# Reshaping an antibody interface on a carboxypeptidase regulatory-like domain

A phenylalanine projects from a β-strand of the target, where both chains of an antibody Fv meet its ring. It belongs to a carboxypeptidase regulatory-like domain-containing protein from Salinivirga cyanobacteriivorans. All structures and binding outcomes here are computational estimates, and none has been measured.

Target sequence: MCFMKNLLKIIISLSTITFVACESQKHISVTVIDEVTRQPLDSVFVQVDAGKNGVYDKNSDDGFTDESGKYETHMMIGCSFGCYDIRMTYTKPGYEKLIQLNNTIDTISLNKK

Starting Fv: VH: QVQLQQSDAELVKPGASVKISCKASGYTSTSYYMHWAKQKPEQGLEWIGYIRPAFGEIKYNEKFKGKATLTADKSSSTAYMQLNSLTSEDSAVYFCKRGSILHWGQGTTLTVSS VL: DIQMTQSPASLSVSVGETVTITCRASENIKNRLAWYQQKQGKSPQLLVYAADVLADGVPSRFSGSGSGTQYSLKINSLQSEDFGSYYCQHQENGIITFGGGTRLEIK

Computed backbone of the complex, before any changes:
Amino acid sequence: MCFMKNLLKIIISLSTITFVACESQKHISVTVIDEVTRQPLDSVFVQVDAGKNGVYDKNSDDGFTDESGKYETHMMIGCSFGCYDIRMTYTKPGYEKLIQLNNTIDTISLNKK
Amino acid sequence: QVQLQQSDAELVKPGASVKISCKASGYTSTSYYMHWAKQKPEQGLEWIGYIRPAFGEIKYNEKFKGKATLTADKSSSTAYMQLNSLTSEDSAVYFCKRGSILHWGQGTTLTVSS
Amino acid sequence: DIQMTQSPASLSVSVGETVTITCRASENIKNRLAWYQQKQGKSPQLLVYAADVLADGVPSRFSGSGSGTQYSLKINSLQSEDFGSYYCQHQENGIITFGGGTRLEIK
Repeated sequence: MCFMKNLLKIIISLSTITFVACESQKHISVTVIDEVTRQPLDSVFVQVDAGKNGVYDKNSDDGFTDESGKYETHMMIGCSFGCYDIRMTYTKPGYEKLIQLNNTIDTISLNKK
Repeated sequence: QVQLQQSDAELVKPGASVKISCKASGYTSTSYYMHWAKQKPEQGLEWIGYIRPAFGEIKYNEKFKGKATLTADKSSSTAYMQLNSLTSEDSAVYFCKRGSILHWGQGTTLTVSS
Repeated sequence: DIQMTQSPASLSVSVGETVTITCRASENIKNRLAWYQQKQGKSPQLLVYAADVLADGVPSRFSGSGSGTQYSLKINSLQSEDFGSYYCQHQENGIITFGGGTRLEIK
């Protein structure tokens, strides 16, 4: 969802170019599990990056999953000319690295190597 | 490009207080941890504590309770650490650090001299 | 509180040698461990995270290993630019613990 905080300034216009600042607030909450056992995976390193056009230069958070396999973060994403893509990367020894774009699923499964 | 820019080196007298800043740019997270660490010359790193500005959450290493006070200004994306009642033992380089593993500030050298 | 014991505290070695630095944790830290290199006057730079994952741009002569309470950083065929200080770091629930550091010097 995009907030149009500067929309009221649109009214004042004679040949004025109106700039709309769009921001999208995101709450990311995932649970990471073993694909086969379906048990929660603690200590999975999660990296969350944002970017456009394949460039993820807005690193916004990183951390490890807890004993319940949970990872959580909050973001403010600019959407003025299309929203940033969100890339999430999951890394744990003995498991295949997983990279997801624009994830909408609350449960993430990792496969053992 | 993500960056943590710390305030300049400080030279202060014993008994004074100092406030070191750490300004973040290029980040989109609003729930981030901002950590602080101390490193005395030719010595190891010590964790001081963190602040999570979005939640007003602060945690201190027990060793630094009463010595350090962590604050933040969300509108300017700037975290602060105040060090009180300075002694020569507080002379060190202080780092801010964002997130669990990535992104360090460049360090702020504090010299406490009589 | 978790304690991290890093050894050796210092090491004098020649270019081309292989070095192993260790960190021992007071309890199982579940691979929540990073290794940093720090040049004099600079900020720490990430080498390894999640115990054994090499950070982007770090030469393959660096490797991390270990599990449970015992972790190692190995440097094969040391280069002149590898001299400096090394630290392990554990993080859990917002709490950070550093190892005591290892100073790697030219013999």

The prefixes H: and L: mark the antibody's heavy and light chains, and unprefixed residues are the target's. Numbering runs sequentially along each chain. Each round tests a change against the incumbent, the best design so far.

## Round 1: H:L102I

H:L102I would seem to leave predicted affinity lower. In CDR-H3, H:Leu102 rests against Asp62, whereas the isoleucine variant cannot be placed reliably on the target. Branching closer to the backbone may suit this loop poorly. The change is dropped.

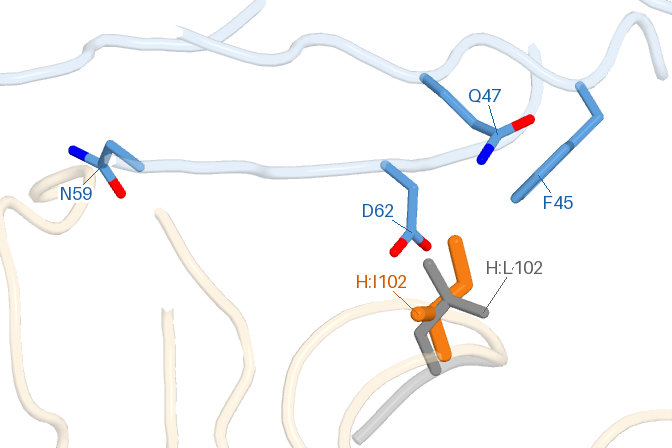
H:L102I is shown with the old side chain in gray, the new one in orange, and target residues Phe45, Gln47, Asn59 and Asp62 in blue. Throughout, dashed lines are the polar contacts of just the one model drawn; the text goes by what most predictions agree on, which may be fewer bonds.

## Round 2: H:S31H

Predicted affinity is compromised by H:S31H. In CDR-H1, H:Ser31 lies against His74 and hydrogen-bonds to its backbone and to Thr73. With histidine, no dependable complex emerges, perhaps because a ring cannot fit where the small hydroxyl does. Serine stays.

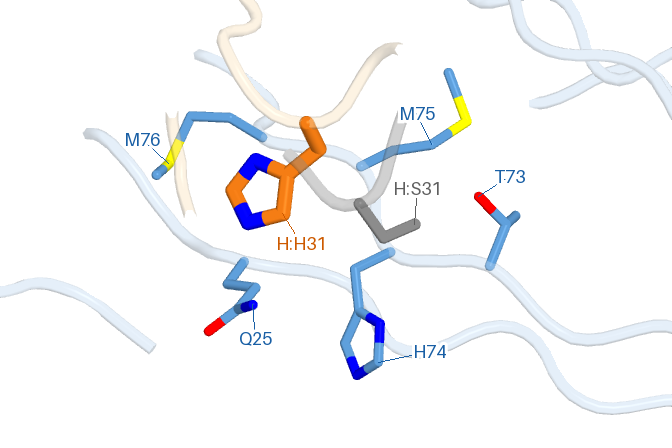
H:S31H appears with target residues Gln25, Thr73, His74, Met75 and Met76.

## Round 3: H:Y27F

Relative to the incumbent, H:Y27F is predicted to make an equivalent binder. H:Tyr27 in CDR-H1 leans on Asn59, which phenylalanine only grazes. Neither the hydroxyl nor the closer contact seems to matter much, and tyrosine is retained.

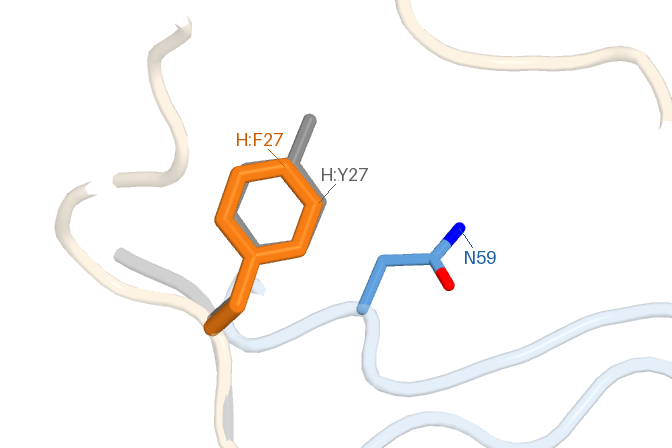
H:Y27F is drawn beside target residue Asn59.

## Round 4: H:T28Y

H:T28Y is predicted to be detrimental to binding. The backbone of H:Thr28 in CDR-H1 hydrogen-bonds to that of Met76, while the variant's placement is uncertain. Such a bond needs no particular side chain, so the ring's bulk may be the difficulty. Threonine stays.

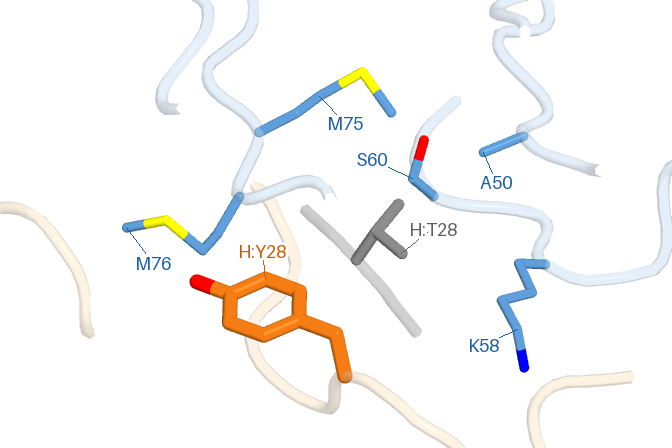
H:T28Y is laid onto the earlier design's pose, with target residues Lys58, Ser60, Met75 and Met76.

## Round 5: H:G99S

Taken on its own, H:G99S appears to disfavor binding in the model. H:Gly99 in CDR-H3 just brushes Asp62, and the serine variant finds no convincing orientation. The loop may need glycine's flexibility or small size, though the contacts do not settle this. The incumbent stands.

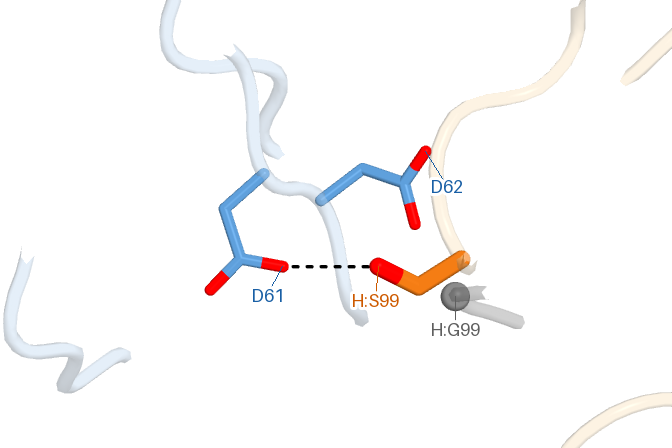
H:G99S is shown with target residues Asp61 and Asp62.

## Round 6: L:D52E

Set against the incumbent, the L:D52E variant is a stronger predicted binder. This CDR-L2 residue sits against Pro93 before and after, keeping its charge while growing by a methylene. Meanwhile, L:Lys30 loses its salt bridge to Asp42, and L:Asn31 leaves Pro93. The contacts do not explain the gain. The variant becomes the incumbent.

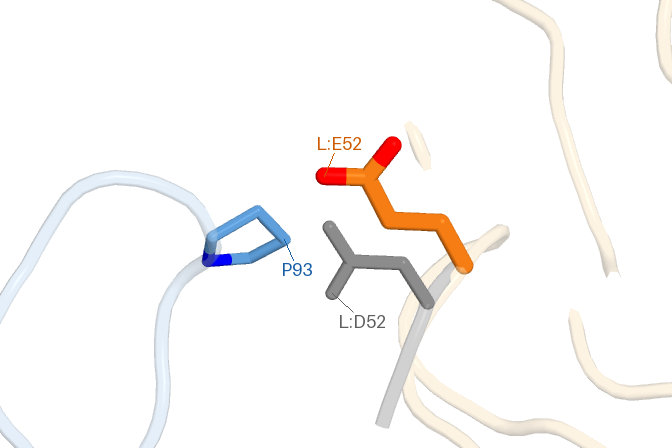
L:D52E appears beside target residue Pro93.

## Round 7: H:F55R

It would seem that H:F55R lowers computed affinity. H:Phe55 in CDR-H2 lies against His74, which arginine scarcely contacts. A flexible, charged chain is probably a poor substitute for a flat, nonpolar ring here. Phenylalanine stays.

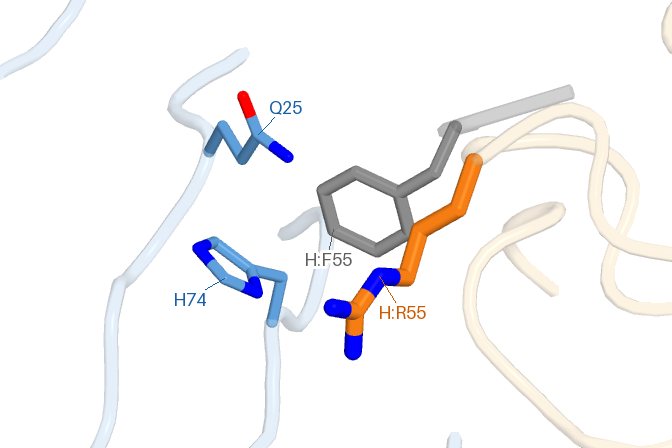
H:F55R is drawn with target residues Gln25 and His74.

## Round 8: H:I101W

Modelled affinity is severely compromised by H:I101W. In CDR-H3, H:Ile101 presses against Phe45 while its backbone hydrogen-bonds to Asp62. Tryptophan yields no trustworthy arrangement of the complex, suggesting that its large ring overfills the space. The change is discarded.

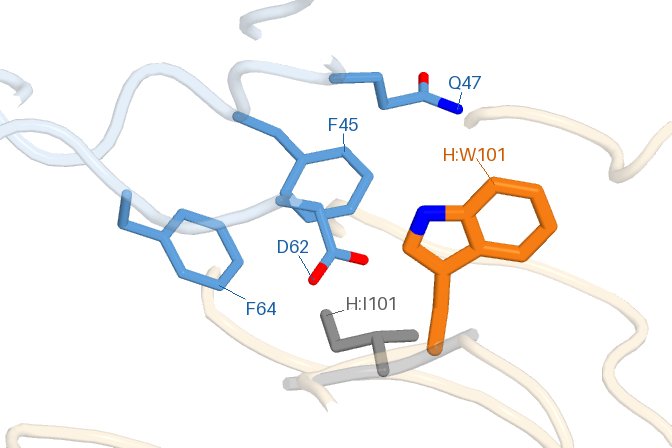
H:I101W is shown with target residues Phe45, Gln47, Asp62 and Phe64.

## Round 9: L:A50K

Relative to the incumbent, L:A50K is expected to make a far poorer binder. L:Ala50 in CDR-L2 lightly touches Phe64 and Pro93, and with lysine the binding mode is unresolved. A long, charged side chain plausibly finds neither room nor a partner beside these nonpolar rings. Alanine stays.

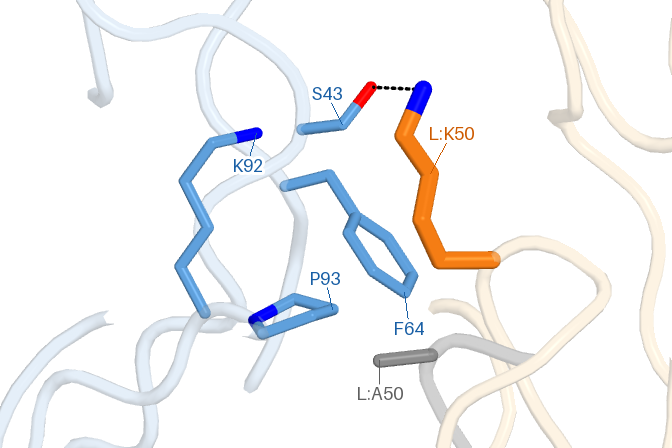
L:A50K appears with target residues Ser43, Phe64, Lys92 and Pro93.

## Round 10: H:I101A

H:I101A is predicted to be highly detrimental to binding. The variant cannot be positioned with confidence, and a methyl group is unlikely to replace isoleucine's contact with Phe45. Since both tryptophan and alanine fare badly, the position seems to need a hydrophobic side chain of intermediate size. Isoleucine is kept.

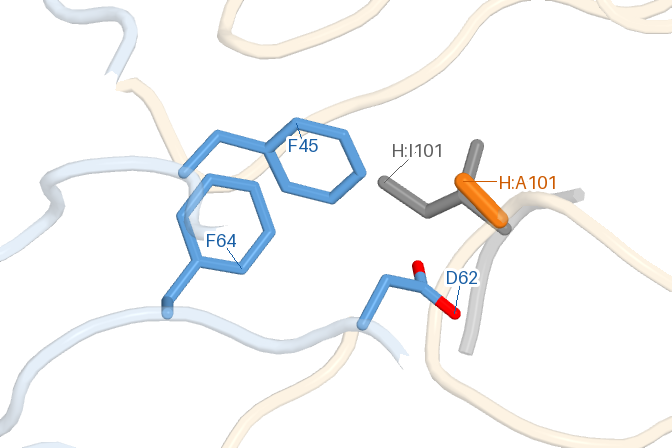
H:I101A is drawn with target residues Phe45, Asp62 and Phe64.

## Round 11: H:Y33R

On its own, H:Y33R appears to favor predicted binding strongly. H:Tyr33 in CDR-H1 has no consistent partner, but arginine forms a salt bridge with Asp61. Pairing this acidic side chain with a positive charge is the likeliest source of the gain.

The surroundings shift too and may contribute. H:Arg52 gains a hydrogen bond to the His74 backbone as H:Ser31 loses its own, H:Phe55 reaches Met75, H:Tyr27 trades Gly78 for Lys58, and H:Val2 leaves Asn59. The change joins L:D52E in the incumbent.

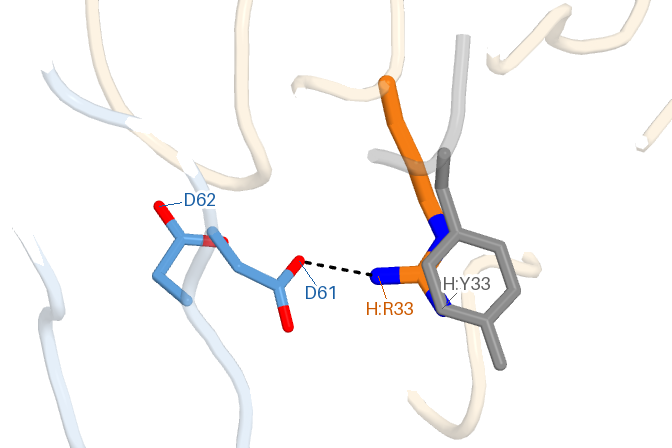
H:Y33R is shown with target residues Asp61 and Asp62.

## Round 12: H:F55H

The H:F55H variant is a much weaker predicted binder than the incumbent. H:Phe55 now spans His74, Met75 and Met76. Histidine keeps only His74, and H:Arg52 loses its hydrogen bond to that residue's backbone. Together with the arginine result, this suggests that the patch prefers a nonpolar ring. Phenylalanine remains.

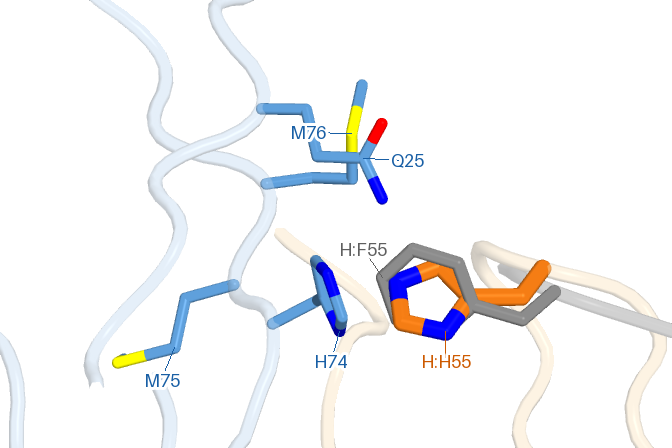
H:F55H appears with target residues Gln25, His74, Met75 and Met76.

## Round 13: H:L102G

H:L102G would seem to leave predicted affinity higher. By now H:Leu102 only skims Gln47, and glycine makes no lasting contact. Elsewhere, H:Ser29 settles against Asn59 with a hydrogen bond and H:Arg52 gains a salt bridge to Asp61, while H:Tyr27 leaves Lys58.

Removing the side chain may let the heavy chain seat better, a freedom that isoleucine would not offer. The change is carried forward.

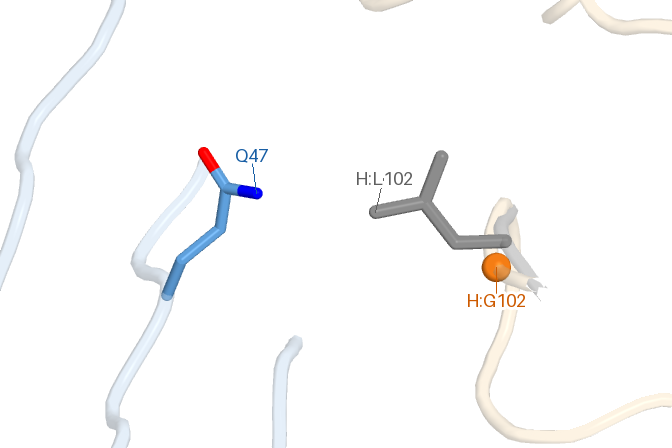
H:L102G is drawn beside target residue Gln47.

## Round 14: L:K30Y

Computed affinity is badly compromised by L:K30Y. In the current incumbent, L:Lys30 of CDR-L1 again forms a salt bridge with Asp42, and also with Glu67. Tyrosine keeps the backbone hydrogen bond to Ser43 but replaces these charge pairs with a hydrogen bond to Glu67.

L:Arg32 also loses its salt bridge to Asp42, and a new contact between H:Ala54 and Met76 does not compensate. This acidic patch apparently needs positive charge, and lysine stays.

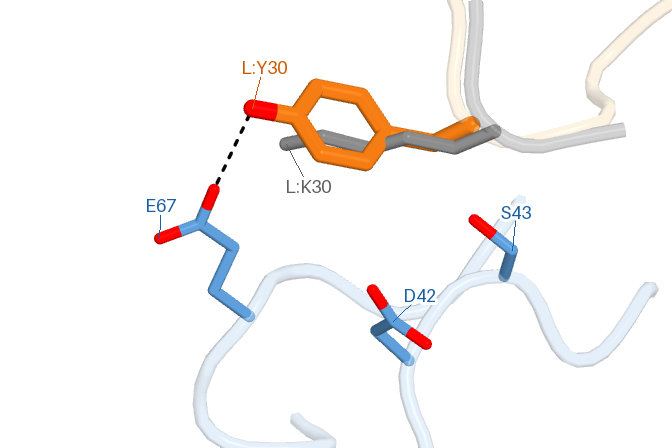
L:K30Y is shown with target residues Asp42, Ser43 and Glu67.

## Round 15: H:T28E

Relative to the incumbent, H:T28E makes a roughly equivalent binder in the model. H:Thr28 now only brushes Asp57 and Lys58. Glutamate grazes Lys58 without forming a salt bridge, and H:Ser29 loses its packing against Asn59. Merely placing opposite charges near each other seems insufficient. The incumbent is unchanged.

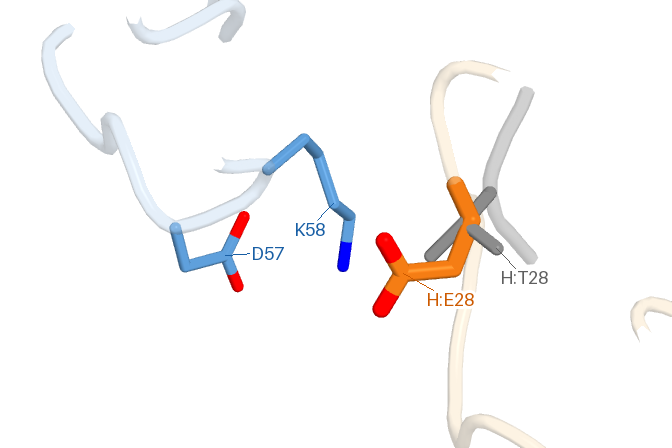
H:T28E appears with target residues Asp57 and Lys58.

## Round 16: H:R33N

H:R33N is predicted to be detrimental to binding. Shorter and neutral, asparagine hardly reaches Asp61, so the salt bridge disappears, as does the one between L:Arg32 and Asp42. Arginine outperforms both tyrosine and asparagine here, probably by combining reach with charge, and it is retained.

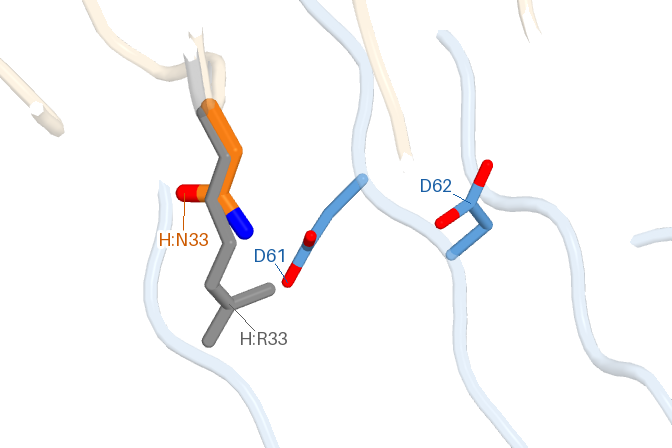
H:R33N is drawn with target residues Asp61 and Asp62.

## The resulting design

The best design combines L:D52E, H:Y33R and H:L102G. Its interface is modelled with confidence, and it is predicted to bind far better than the starting Fv.

Final Fv: VH: QVQLQQSDAELVKPGASVKISCKASGYTSTSYRMHWAKQKPEQGLEWIGYIRPAFGEIKYNEKFKGKATLTADKSSSTAYMQLNSLTSEDSAVYFCKRGSIGHWGQGTTLTVSS VL: DIQMTQSPASLSVSVGETVTITCRASENIKNRLAWYQQKQGKSPQLLVYAAEVLADGVPSRFSGSGSGTQYSLKINSLQSEDFGSYYCQHQENGIITFGGGTRLEIK

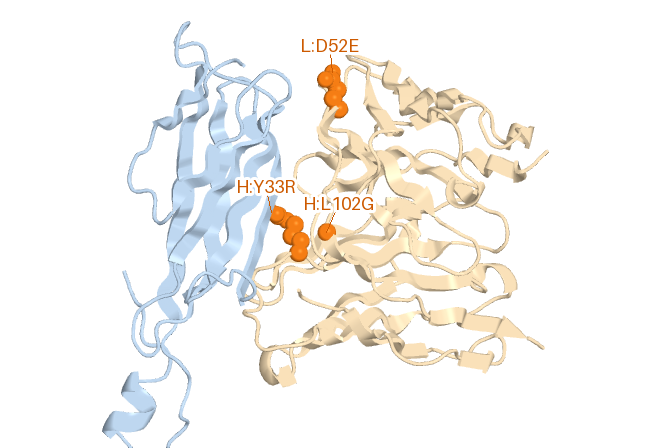
The whole final complex has the target in pale blue, the binder in pale orange, and the side chains that differ from the start as orange spheres.

## What this target wants

The predictions favor long, positive side chains facing the target's acids. H:Arg33 and H:Arg52 pair with Asp61, L:Lys30 with Asp42 and Glu67, and L:Arg32 with Asp42.

They also favor well-fitted nonpolar contacts: a medium-sized H:Ile101 on Phe45, and the ring of H:Phe55 across Gln25, His74, Met75 and Met76. L:Tyr49 and L:Val53, both untested, cover Phe45, Thr91 and Pro93 between them. Beside Pro93, L:Glu52 is preferred to aspartate for reasons that remain unclear.

Small residues complete the interface. H:Ser29 and H:Ser31 hydrogen-bond to Asn59, H:Ser100 does so to Asp62, and glycine is the best residue tried at H:99 and H:102.

The predictions argue against bulky rings at H:28 and H:31, lysine at L:50, a much larger or smaller residue at H:101, polar replacements at H:55, and loss of positive charge at H:33 or L:30.